The target is a DUF86 domain-containing protein: MYDKEIVIDLLHHMIDATEKILHRNRDICSIDDYLQDDNSLMLLDSICMQLIAIGEAVKKIDKETDKKLFKNYTTIPWREVAGMRDILSHHYFDLNAEVVYEVTTEHILNLQTVLKEILNDYP

The starting antibody Fv, numbered sequentially along each chain, is: VH: EVQLQQPGPVLVKPGASVRMSCKASGYTFTDHDMNWVKQSHGKSLEWIGIIDPDDGIAKYNQKFKGKATLTVDTSSSTAYMELNSLTSEDSAVYYCTRTEQLFPFYSTIAYWGQGTSVTVSS VL: DVVLTQTPLSLPVNIGDQASISCKSTKSLPYGKFNNRLDWYLQKPGQSPQLLIYLASKRLSGVPDRFSGSGSGTDFTLKISRVEAEDLGVYYCFQNLDDFTFGSGTKLEIK

Computed backbone of the complex, before any changes:
């Protein structure tokens, strides 16, 4: 029971992070939109922070569940989500903008959908 | 330092089985999938299969289902492949390879063992 | 059931030449809007294959900038701007969209 509450809390935090990403990215139409001025660069950094937080939450849930929760939801490559911090910390600004743009436009909505599914299924 | 150590050449008889090892070091064994690749006579490369060392679940190329069996021993950080019912067509170099994440939602094979040469001789 | 066909099968060159290797896929290999699930490997004589290019165009860390990958959809190209002796060997393209398959190989050799 105690372990379930920690996992549920982390799932909610991950869903909240995906909502923040989708909202912050709402007016972004190209990679260059992240690079226009200081406000755009701050937006890019804030989205990176949310992606990193999602990856760290995956690691915490895996530790808490002995890696048994996410293995049942195979449409998401959870190991690759968990590696987000390493990917983002090793790239220059221009490469991080490409990474963030691709992830937010192609992958974040599906990740959010699966996280909501996990939360609904969690006993 | 990531290393994948594979045994040296083996000679086996037709119809026998062979089990080869891939001992991993320099990283957390359960954090990366392990693949096996066949190279016939220094040319064509064929992916055999992939195993997740965390749960021991393997996925195989259809061509190698029933021929190859992938397993892991996490206590020794070692992956294994067994080939059964050997024929001369199984004579090849067999590589273990580690998956590496290089981009979000993208992993590929990046680290290769030195290969084990298997010769099936009657 | 993706098939990767490389041309040429053999590419004789002199040191310092430009080299170009083609890889054609039977089906599109998208990762997303910009990138494709195609990689390039070099196998030098007597060695294991080594990764050079991932996502069609991204060089792995430590790979010289004379190597460049390009292409999208079903047509991909690896270029070497100035061939050096250490570049000789067999080049393979590789896809990881649906299962894993390697291309037929292109041997880069001295003329």
């Amino acid at each position: 029971m105690y372990d379930k509450e920690i996992v549920i809390d982390l799932l909610h935090h991950m869903i909240d992070a995906t909502e923040k990403i989708l909202h912050r990215n709402r007016d972004i139409c190209s990679i260059d939109d992240y690079l226009q001025d200081d406000n755009s660069l701050m937006l890019l950094d804030s989205i990176c922070m949310q992606l990193i937080a999602i990856g760290e939450a995956v690691k915490k849930i895996d530790k808490e569940t002995d890696k048994k929760l996410f293995k049942n939801y195979t449409t998401i490559p959870w190991r690759e989500v968990a590696g987000m911090r390493d990917i983002l910390s090793h790239h220059y600004f221009d490469l991080n903008a490409e990474v963030v743009y691709e992830v937010t436009t192609e992958h974040i909505l599906n990740l959010q959908t699966v996280l909501k599914e996990i939360l609904n299924d969690y006993p | 330092e990531v290393q994948l150590q594979q045994p040296g050449p083996v000679l086996v008889k037709p119809g026998a089985s062979v089990r080869m090892s891939c001992k991993a070091s320099g990283y957390t064994f359960t954090d990366h999938d392990m693949n096996w690749v066949k190279q016939s006579h220094g040319k064509s490369l064929e992916w055999i299969g992939i195993i997740d060392p965390d749960d021991g679940i393997a996925k195989y190329n259809q061509k190698f289902k029933g021929k190859a069996t992938l397993t892991v021993d996490t206590s020794s950080s070692t992956a294994y492949m067994e080939l059964n019912s050997l024929t001369s067509e199984d004579s090849a170099v067999y590589y273990c390879t580690r998956t590496e994440q290089l981009f979000p939602f993208y992993s590929t094979i990046a680290y290769w063992g030195q290969g084990t040469s298997v010769t099936v001789s009657s | 059931d993706v098939v990767l066909t490389q041309t040429p099968l053999s590419l004789p060159v002199n040191i310092g030449d430009q080299a170009s290797i083609s890889c054609k896929s039977t089906k599109s290999l998208p990762y997303g809007k910009f990138n494709n699930r195609l990689d390039w490997y070099l196998q030098k004589p007597g060695q294991s294959p080594q990764l050079l290019i991932y996502l069609a165009s991204k060089r792995l860390s430590g790979v010289p900038d004379r190597f460049s990958g390009s292409g999208s959809g079903t047509d991909f190209t690896l270029k070497i701007s100035r061939v050096e002796a250490e570049d000789l060997g067999v080049y393979y393209c590789f896809q990881n969209l649906d299962d894993f398959t390697f291309g037929s190989g292109t041997k880069l050799e001295i003329k």

All structures and effects described here are computed predictions that no measurement has verified.

Heavy-chain Gln101 hydrogen-bonds to the target's Glu80 backbone and rests against its Ile87, while light-chain Gly32 grazes target Glu102 and Glu106. What do p.Gln101Phe and p.Gly32Tyr do?

Prediction: They are expected to impair binding greatly, and the variant cannot be placed reliably. A lost hydrogen bond or aromatic crowding may be responsible. The starting design remains the template, the best so far, on which each variant is built.

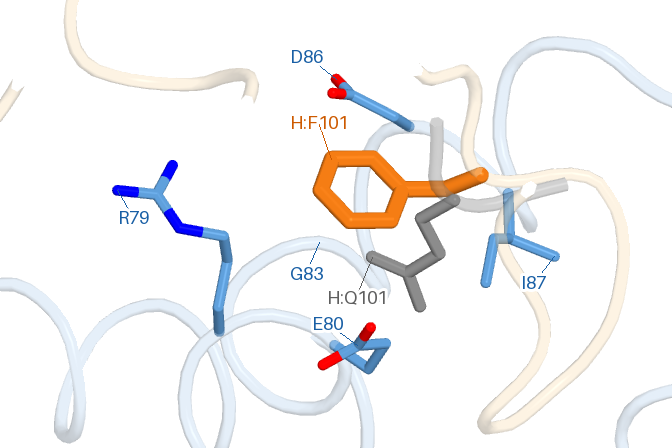
Heavy-chain p.Gln101Phe, with the old side chain gray, the new one orange, and target residues including Glu80 and Ile87 blue. Only one of the repeated predictions is pictured each time, with dashes for its possible hydrogen bonds; only those that persist from model to model count as bonds in the text.

Heavy-chain Pro104 sits against target Met84, Ile87, Val99 and Val103. What if p.Pro104Leu accompanies light-chain p.Gly32Leu?

Prediction: Modelled binding is severely impaired, with no dependable pose, so the template stays. Although leucine suits hydrophobic surfaces, either site may lack room for it.

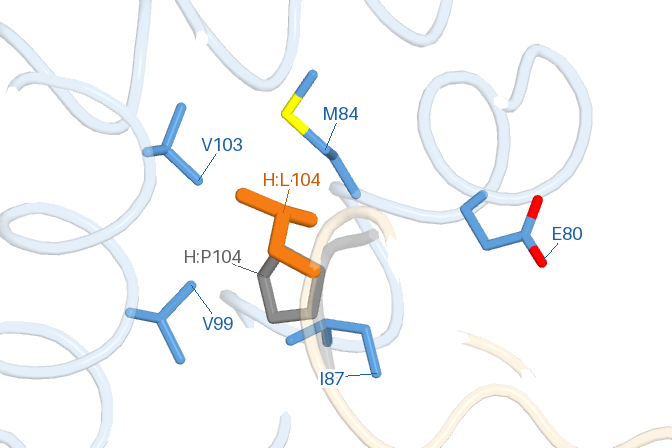
Heavy-chain p.Pro104Leu with target Met84, Ile87, Val99 and Val103.

Heavy-chain Phe105 contacts target Pro77, Val81, Val103 and His107. How does p.Phe105Tyr fare with heavy-chain p.Gln101Ser?

Prediction: The pair is predicted to impair binding and is dropped. The pose is uncertain, but serine may be too short to replace glutamine, or tyrosine's hydroxyl may be costly to bury.

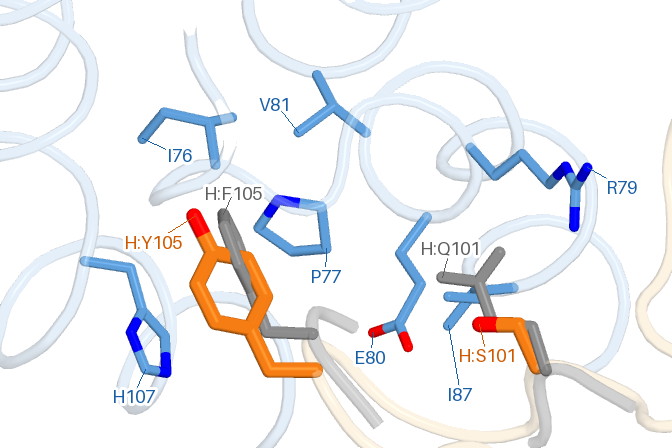
Heavy-chain p.Phe105Tyr and p.Gln101Ser with target Pro77, Glu80, Val81 and His107.

Heavy-chain Asp52 forms a salt bridge with target Arg79, and heavy-chain Leu102 brushes target Ile87. What follows from p.Asp52Thr and p.Leu102Val?

Prediction: Computed binding is about the same, and the template stands. Threonine hardly reaches Arg79, but heavy-chain Asp54 takes up a bridge to it, which probably compensates. Valine still brushes Ile87.

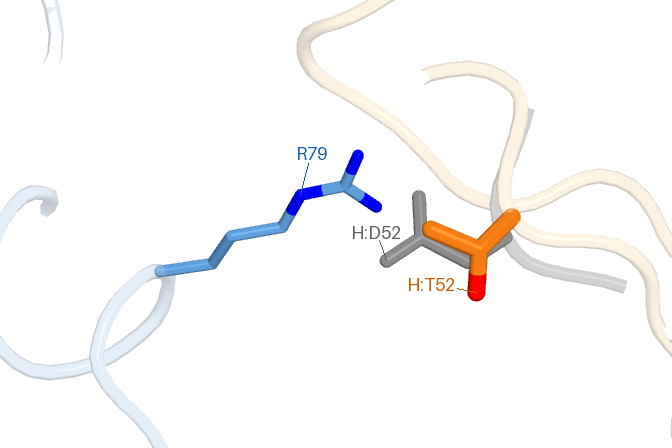
Heavy-chain p.Asp52Thr with target Arg79.

Heavy-chain Ser107 hydrogen-bonds to target Glu80, and light-chain Tyr31 lies against target Glu102. What happens with p.Ser107Asp and p.Tyr31Asp?

Prediction: They sharply impair predicted binding, leave no reliable pose and are discarded. Each would put a negative charge beside a target glutamate, so repulsion is plausible.

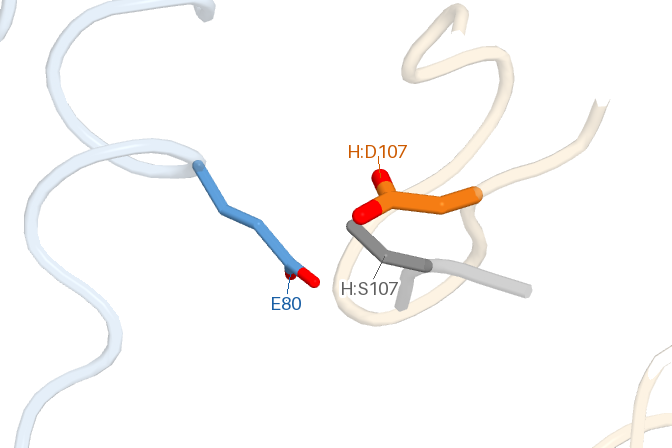
Heavy-chain p.Ser107Asp with target Glu80.

In the light chain, Phe34 leans on target Tyr101 and Glu102, while Gly32 makes only glancing contact. What do p.Gly32Ser and p.Phe34Gly bring?

Prediction: They are predicted to improve binding greatly, and this variant becomes the template. Ser32 hydrogen-bonds to target Glu102 and meets target Glu106, while Gly34 has no lasting contact. The heavy-chain CDR3 loop gains some packing but loses other contacts, including backbone hydrogen bonds to target Glu80. A small hydroxyl donor probably suits this acidic patch, though removing the ring may also help.

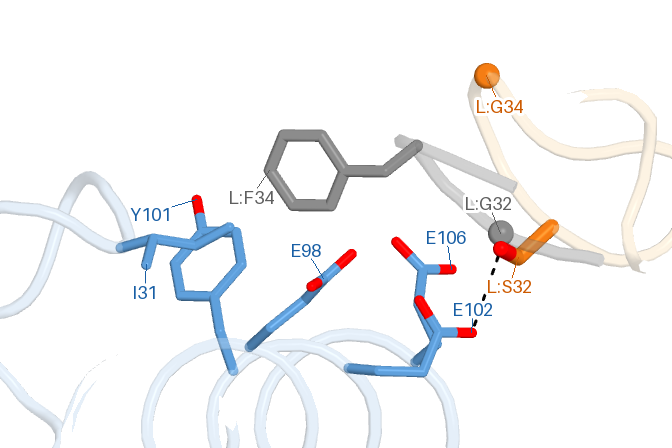
Light-chain p.Gly32Ser and p.Phe34Gly with target Tyr101, Glu102 and Glu106.

Heavy-chain Ile57 has no stable contact, and heavy-chain Phe105 now touches target Pro77, Glu80, Val81 and His107. What about p.Ile57Glu with p.Phe105Trp?

Prediction: Modelled binding improves, and both mutations join the template. The larger ring reaches target Met84, Val103 and Leu111. Glu57 makes no steady contact, but heavy-chain Asp52 and Asp55 gain salt bridges to target Lys67. Fuller hydrophobic packing or better charge pairing could explain the gain.

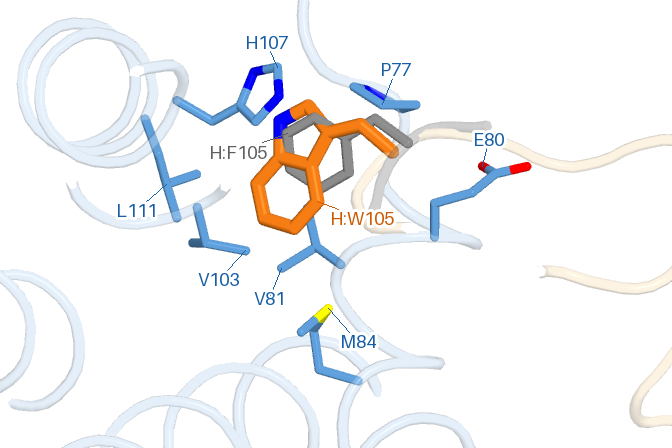
Heavy-chain p.Phe105Trp with target Val81, Met84, Val103 and Leu111.

Heavy-chain Glu100 lacks a steady target partner, while heavy-chain Pro104 touches target Met84, Val99, Glu102 and Val103. How do p.Glu100Gln and p.Pro104Gly compare?

Prediction: They are expected to improve binding and are carried forward. Glycine only skims the target, yet heavy-chain Trp105 adds target Glu80 and Ile108, and heavy-chain Gln101 adds target Gly83. Light-chain Tyr31 loses a hydrogen bond to target His107. A more flexible loop may settle better, and removing a negative charge may suit this acidic surface.

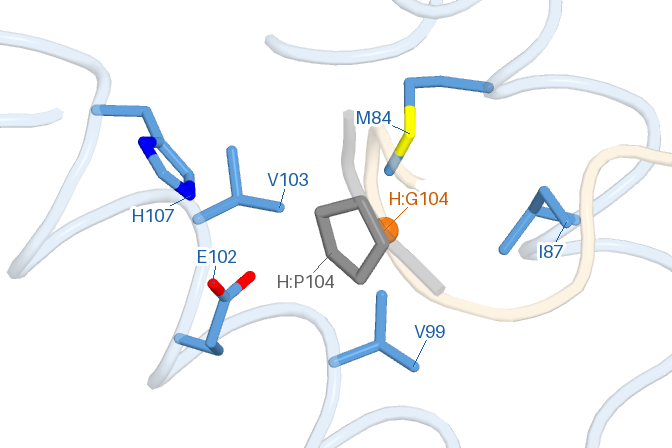
Heavy-chain p.Pro104Gly with target Met84, Ile87, Val99 and Val103.

Heavy-chain Gln101 now engages target Glu80, Gly83 and Ile87, with neighbouring Leu102 grazing the last. What comes of p.Gln101Glu and p.Leu102Tyr?

Prediction: Computed binding is badly impaired, so the template is kept. The pose shifts, and neither new residue holds a contact. Glutamate cannot donate glutamine's side-chain hydrogen bond and may be repelled by target Glu80, although tyrosine's bulk could contribute.

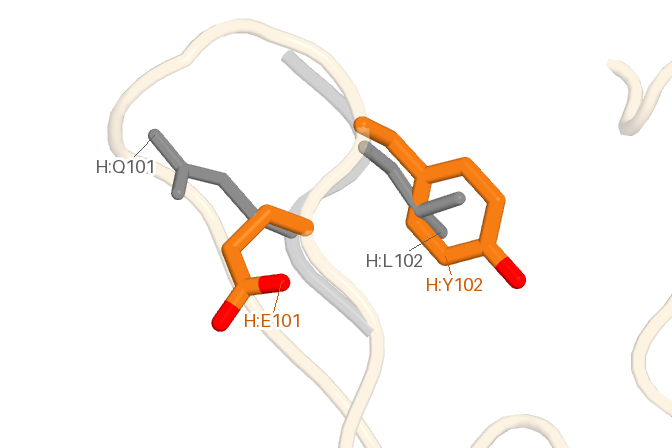
Heavy-chain p.Gln101Glu and p.Leu102Tyr, with the template laid onto the variant's pose.

Heavy-chain Phe103 lies across target Glu98, Val99 and Glu102, and heavy-chain Gln100 has no consistent contact. What do p.Gln100Glu and p.Phe103Tyr do?

Prediction: They impair predicted binding and are set aside. Tyrosine keeps the packing and adds a hydrogen bond to target Glu98, so the contacts do not explain the loss. The restored negative charge is a possible cause.

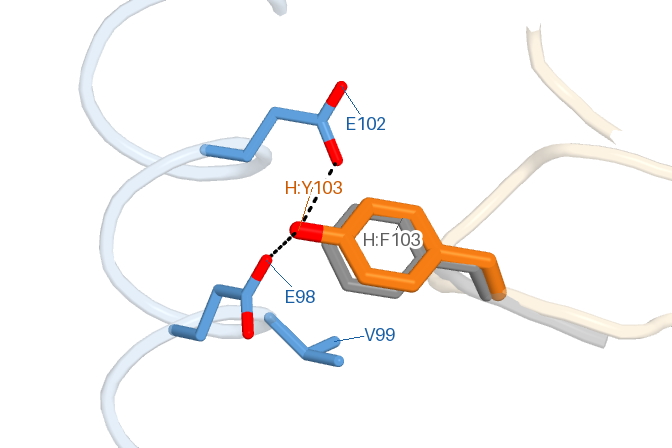
Heavy-chain p.Phe103Tyr with target Glu98, Val99 and Glu102.

Heavy-chain Gly104 skims the target's hydrophobic patch, where adjacent Trp105 packs extensively. What is the effect of p.Gly104Leu with p.Trp105Phe?

Prediction: Binding is expected to be greatly impaired, and neither mutation is kept. Leucine meets target Met84 and Val103, while phenylalanine retains only target Pro77, Val81 and His107. Leucine may take space that the ring needs.

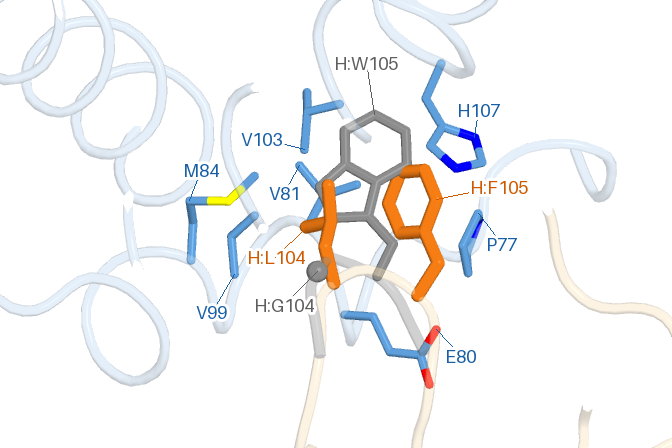
Heavy-chain p.Gly104Leu and p.Trp105Phe with target Val81, Met84, Val103 and His107.

Heavy-chain Glu57 just reaches target Lys71. What if p.Glu57Gly is the partner for heavy-chain p.Trp105Phe instead?

Prediction: Modelled binding hardly changes, and the template stays. Phenylalanine misses target Ile108 and Leu111 but keeps the other contacts, and light-chain Tyr31 regains its hydrogen bond to target His107. This points to leucine as the previous variant's main problem.

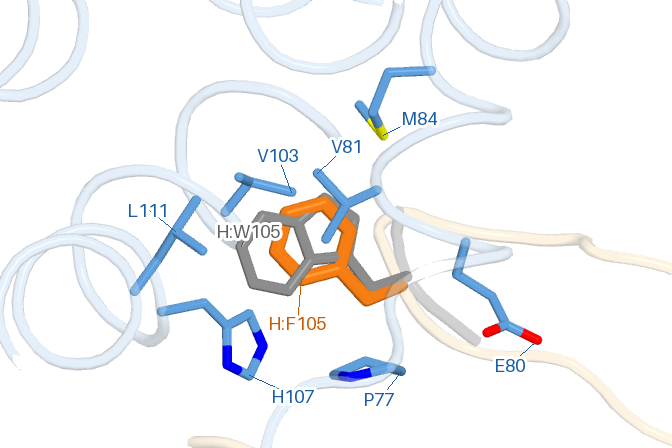
Heavy-chain p.Trp105Phe with target Pro77, Met84, Val103 and His107.

Heavy-chain Asp33 forms a salt bridge with target Arg79. How does p.Asp33Trp fare alongside heavy-chain p.Trp105Arg at the hydrophobic patch?

Prediction: The pair is predicted to impair binding severely, yields no trustworthy pose and is dropped. Removing a salt bridge and burying a charge are both likely costs.

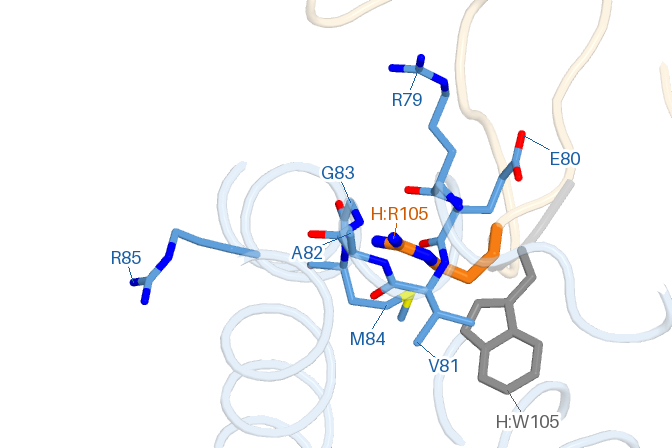
Heavy-chain p.Trp105Arg, laid onto the template's pose, with target Glu80, Val81 and Met84.

Heavy-chain Asp55 now only brushes target Lys67, as heavy-chain Gly104 does target Val99 and Val103. What results from p.Asp55Tyr and p.Gly104Asn?

Prediction: Computed binding is strongly impaired, leaving the template in place. Tyrosine rests on Lys67, and asparagine meets both valines and hydrogen-bonds to target Glu102, but heavy-chain Trp105 loses target Ile108. The added contacts may be outweighed by crowding in the loop or by the loss of an acid near Lys67.

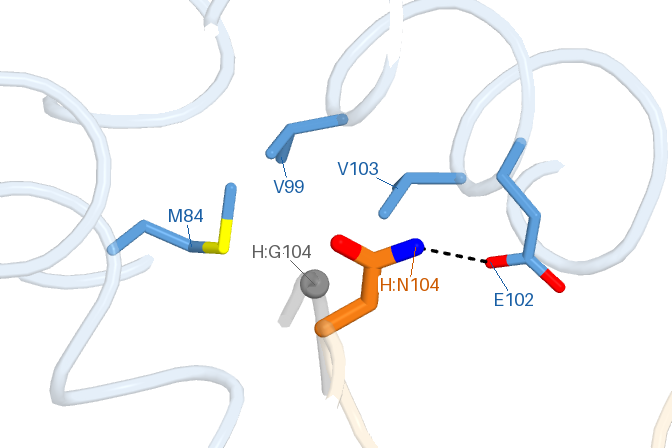
Heavy-chain p.Gly104Asn with target Met84, Val99, Glu102 and Val103.

Light-chain Lys58 pairs with target Glu98. What happens when p.Lys58Arg joins heavy-chain p.Trp105Phe?

Prediction: Expected binding stays about level, and the template is retained. Arginine preserves the salt bridge, phenylalanine keeps most of tryptophan's contacts, and light-chain Tyr31 again hydrogen-bonds to target His107. Both mutations seem to conserve the chemistry that matters.

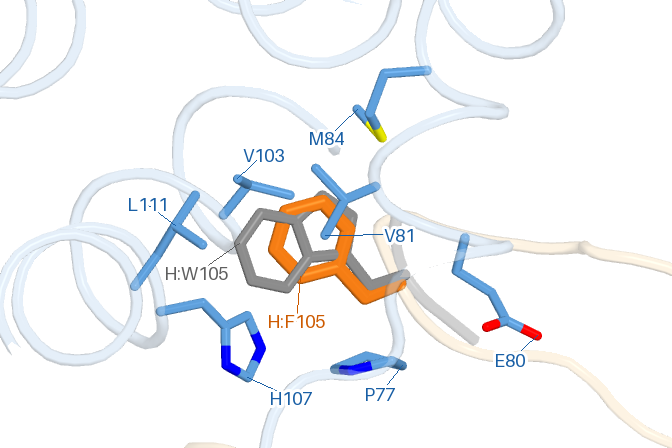
Heavy-chain p.Trp105Phe with target Val81, Met84, His107 and Leu111.

Light-chain Ser32 hydrogen-bonds to target Glu102 and touches target Glu106. What does p.Ser32Asn do together with heavy-chain p.Trp105Arg?

Prediction: Modelled binding is greatly impaired, no pose is convincing, and the template stands. Arginine among hydrophobic residues is again a likely cause, though asparagine's share cannot be separated.

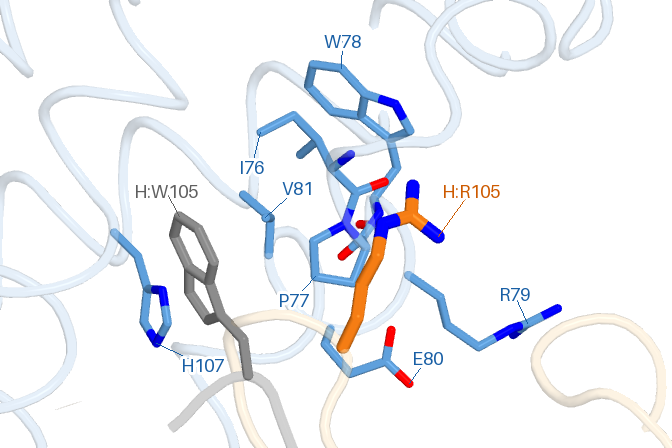
Heavy-chain p.Trp105Arg, laid onto the template's pose, with target Pro77, Val81 and His107.

The best design, predicted to bind far better than the start, carries heavy-chain p.Ile57Glu, p.Glu100Gln, p.Pro104Gly and p.Phe105Trp with light-chain p.Gly32Ser and p.Phe34Gly: VH: EVQLQQPGPVLVKPGASVRMSCKASGYTFTDHDMNWVKQSHGKSLEWIGIIDPDDGEAKYNQKFKGKATLTVDTSSSTAYMELNSLTSEDSAVYYCTRTQQLFGWYSTIAYWGQGTSVTVSS VL: DVVLTQTPLSLPVNIGDQASISCKSTKSLPYSKGNNRLDWYLQKPGQSPQLLIYLASKRLSGVPDRFSGSGSGTDFTLKISRVEAEDLGVYYCFQNLDDFTFGSGTKLEIK

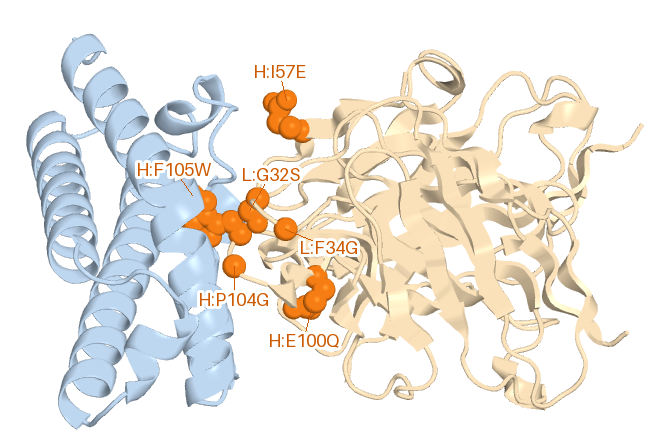
The final complex, with the target pale blue, the binder pale orange and the mutated side chains as orange spheres.

The predictions favor tryptophan or phenylalanine at heavy-chain 105, against target Val81, Met84 and Val103. In the same loop they favor glycine at 104, phenylalanine at 103, a hydrogen-bonding glutamine at 101 and perhaps a neutral residue at 100. Around this core, heavy-chain aspartates 33, 52 and 54 serve target Arg79 and Lys67, and a positive side chain at light-chain 58 meets target Glu98. Neutral hydroxyl donors at heavy-chain 107 and light-chain 31 and 32 suit target Glu80 and Glu102.

Because the mutations come in pairs, these individual preferences are inferences. With that caution, the predictions argue against acids facing the target's glutamates, arginine at heavy-chain 105, and larger side chains at heavy-chain 104 or light-chain 32.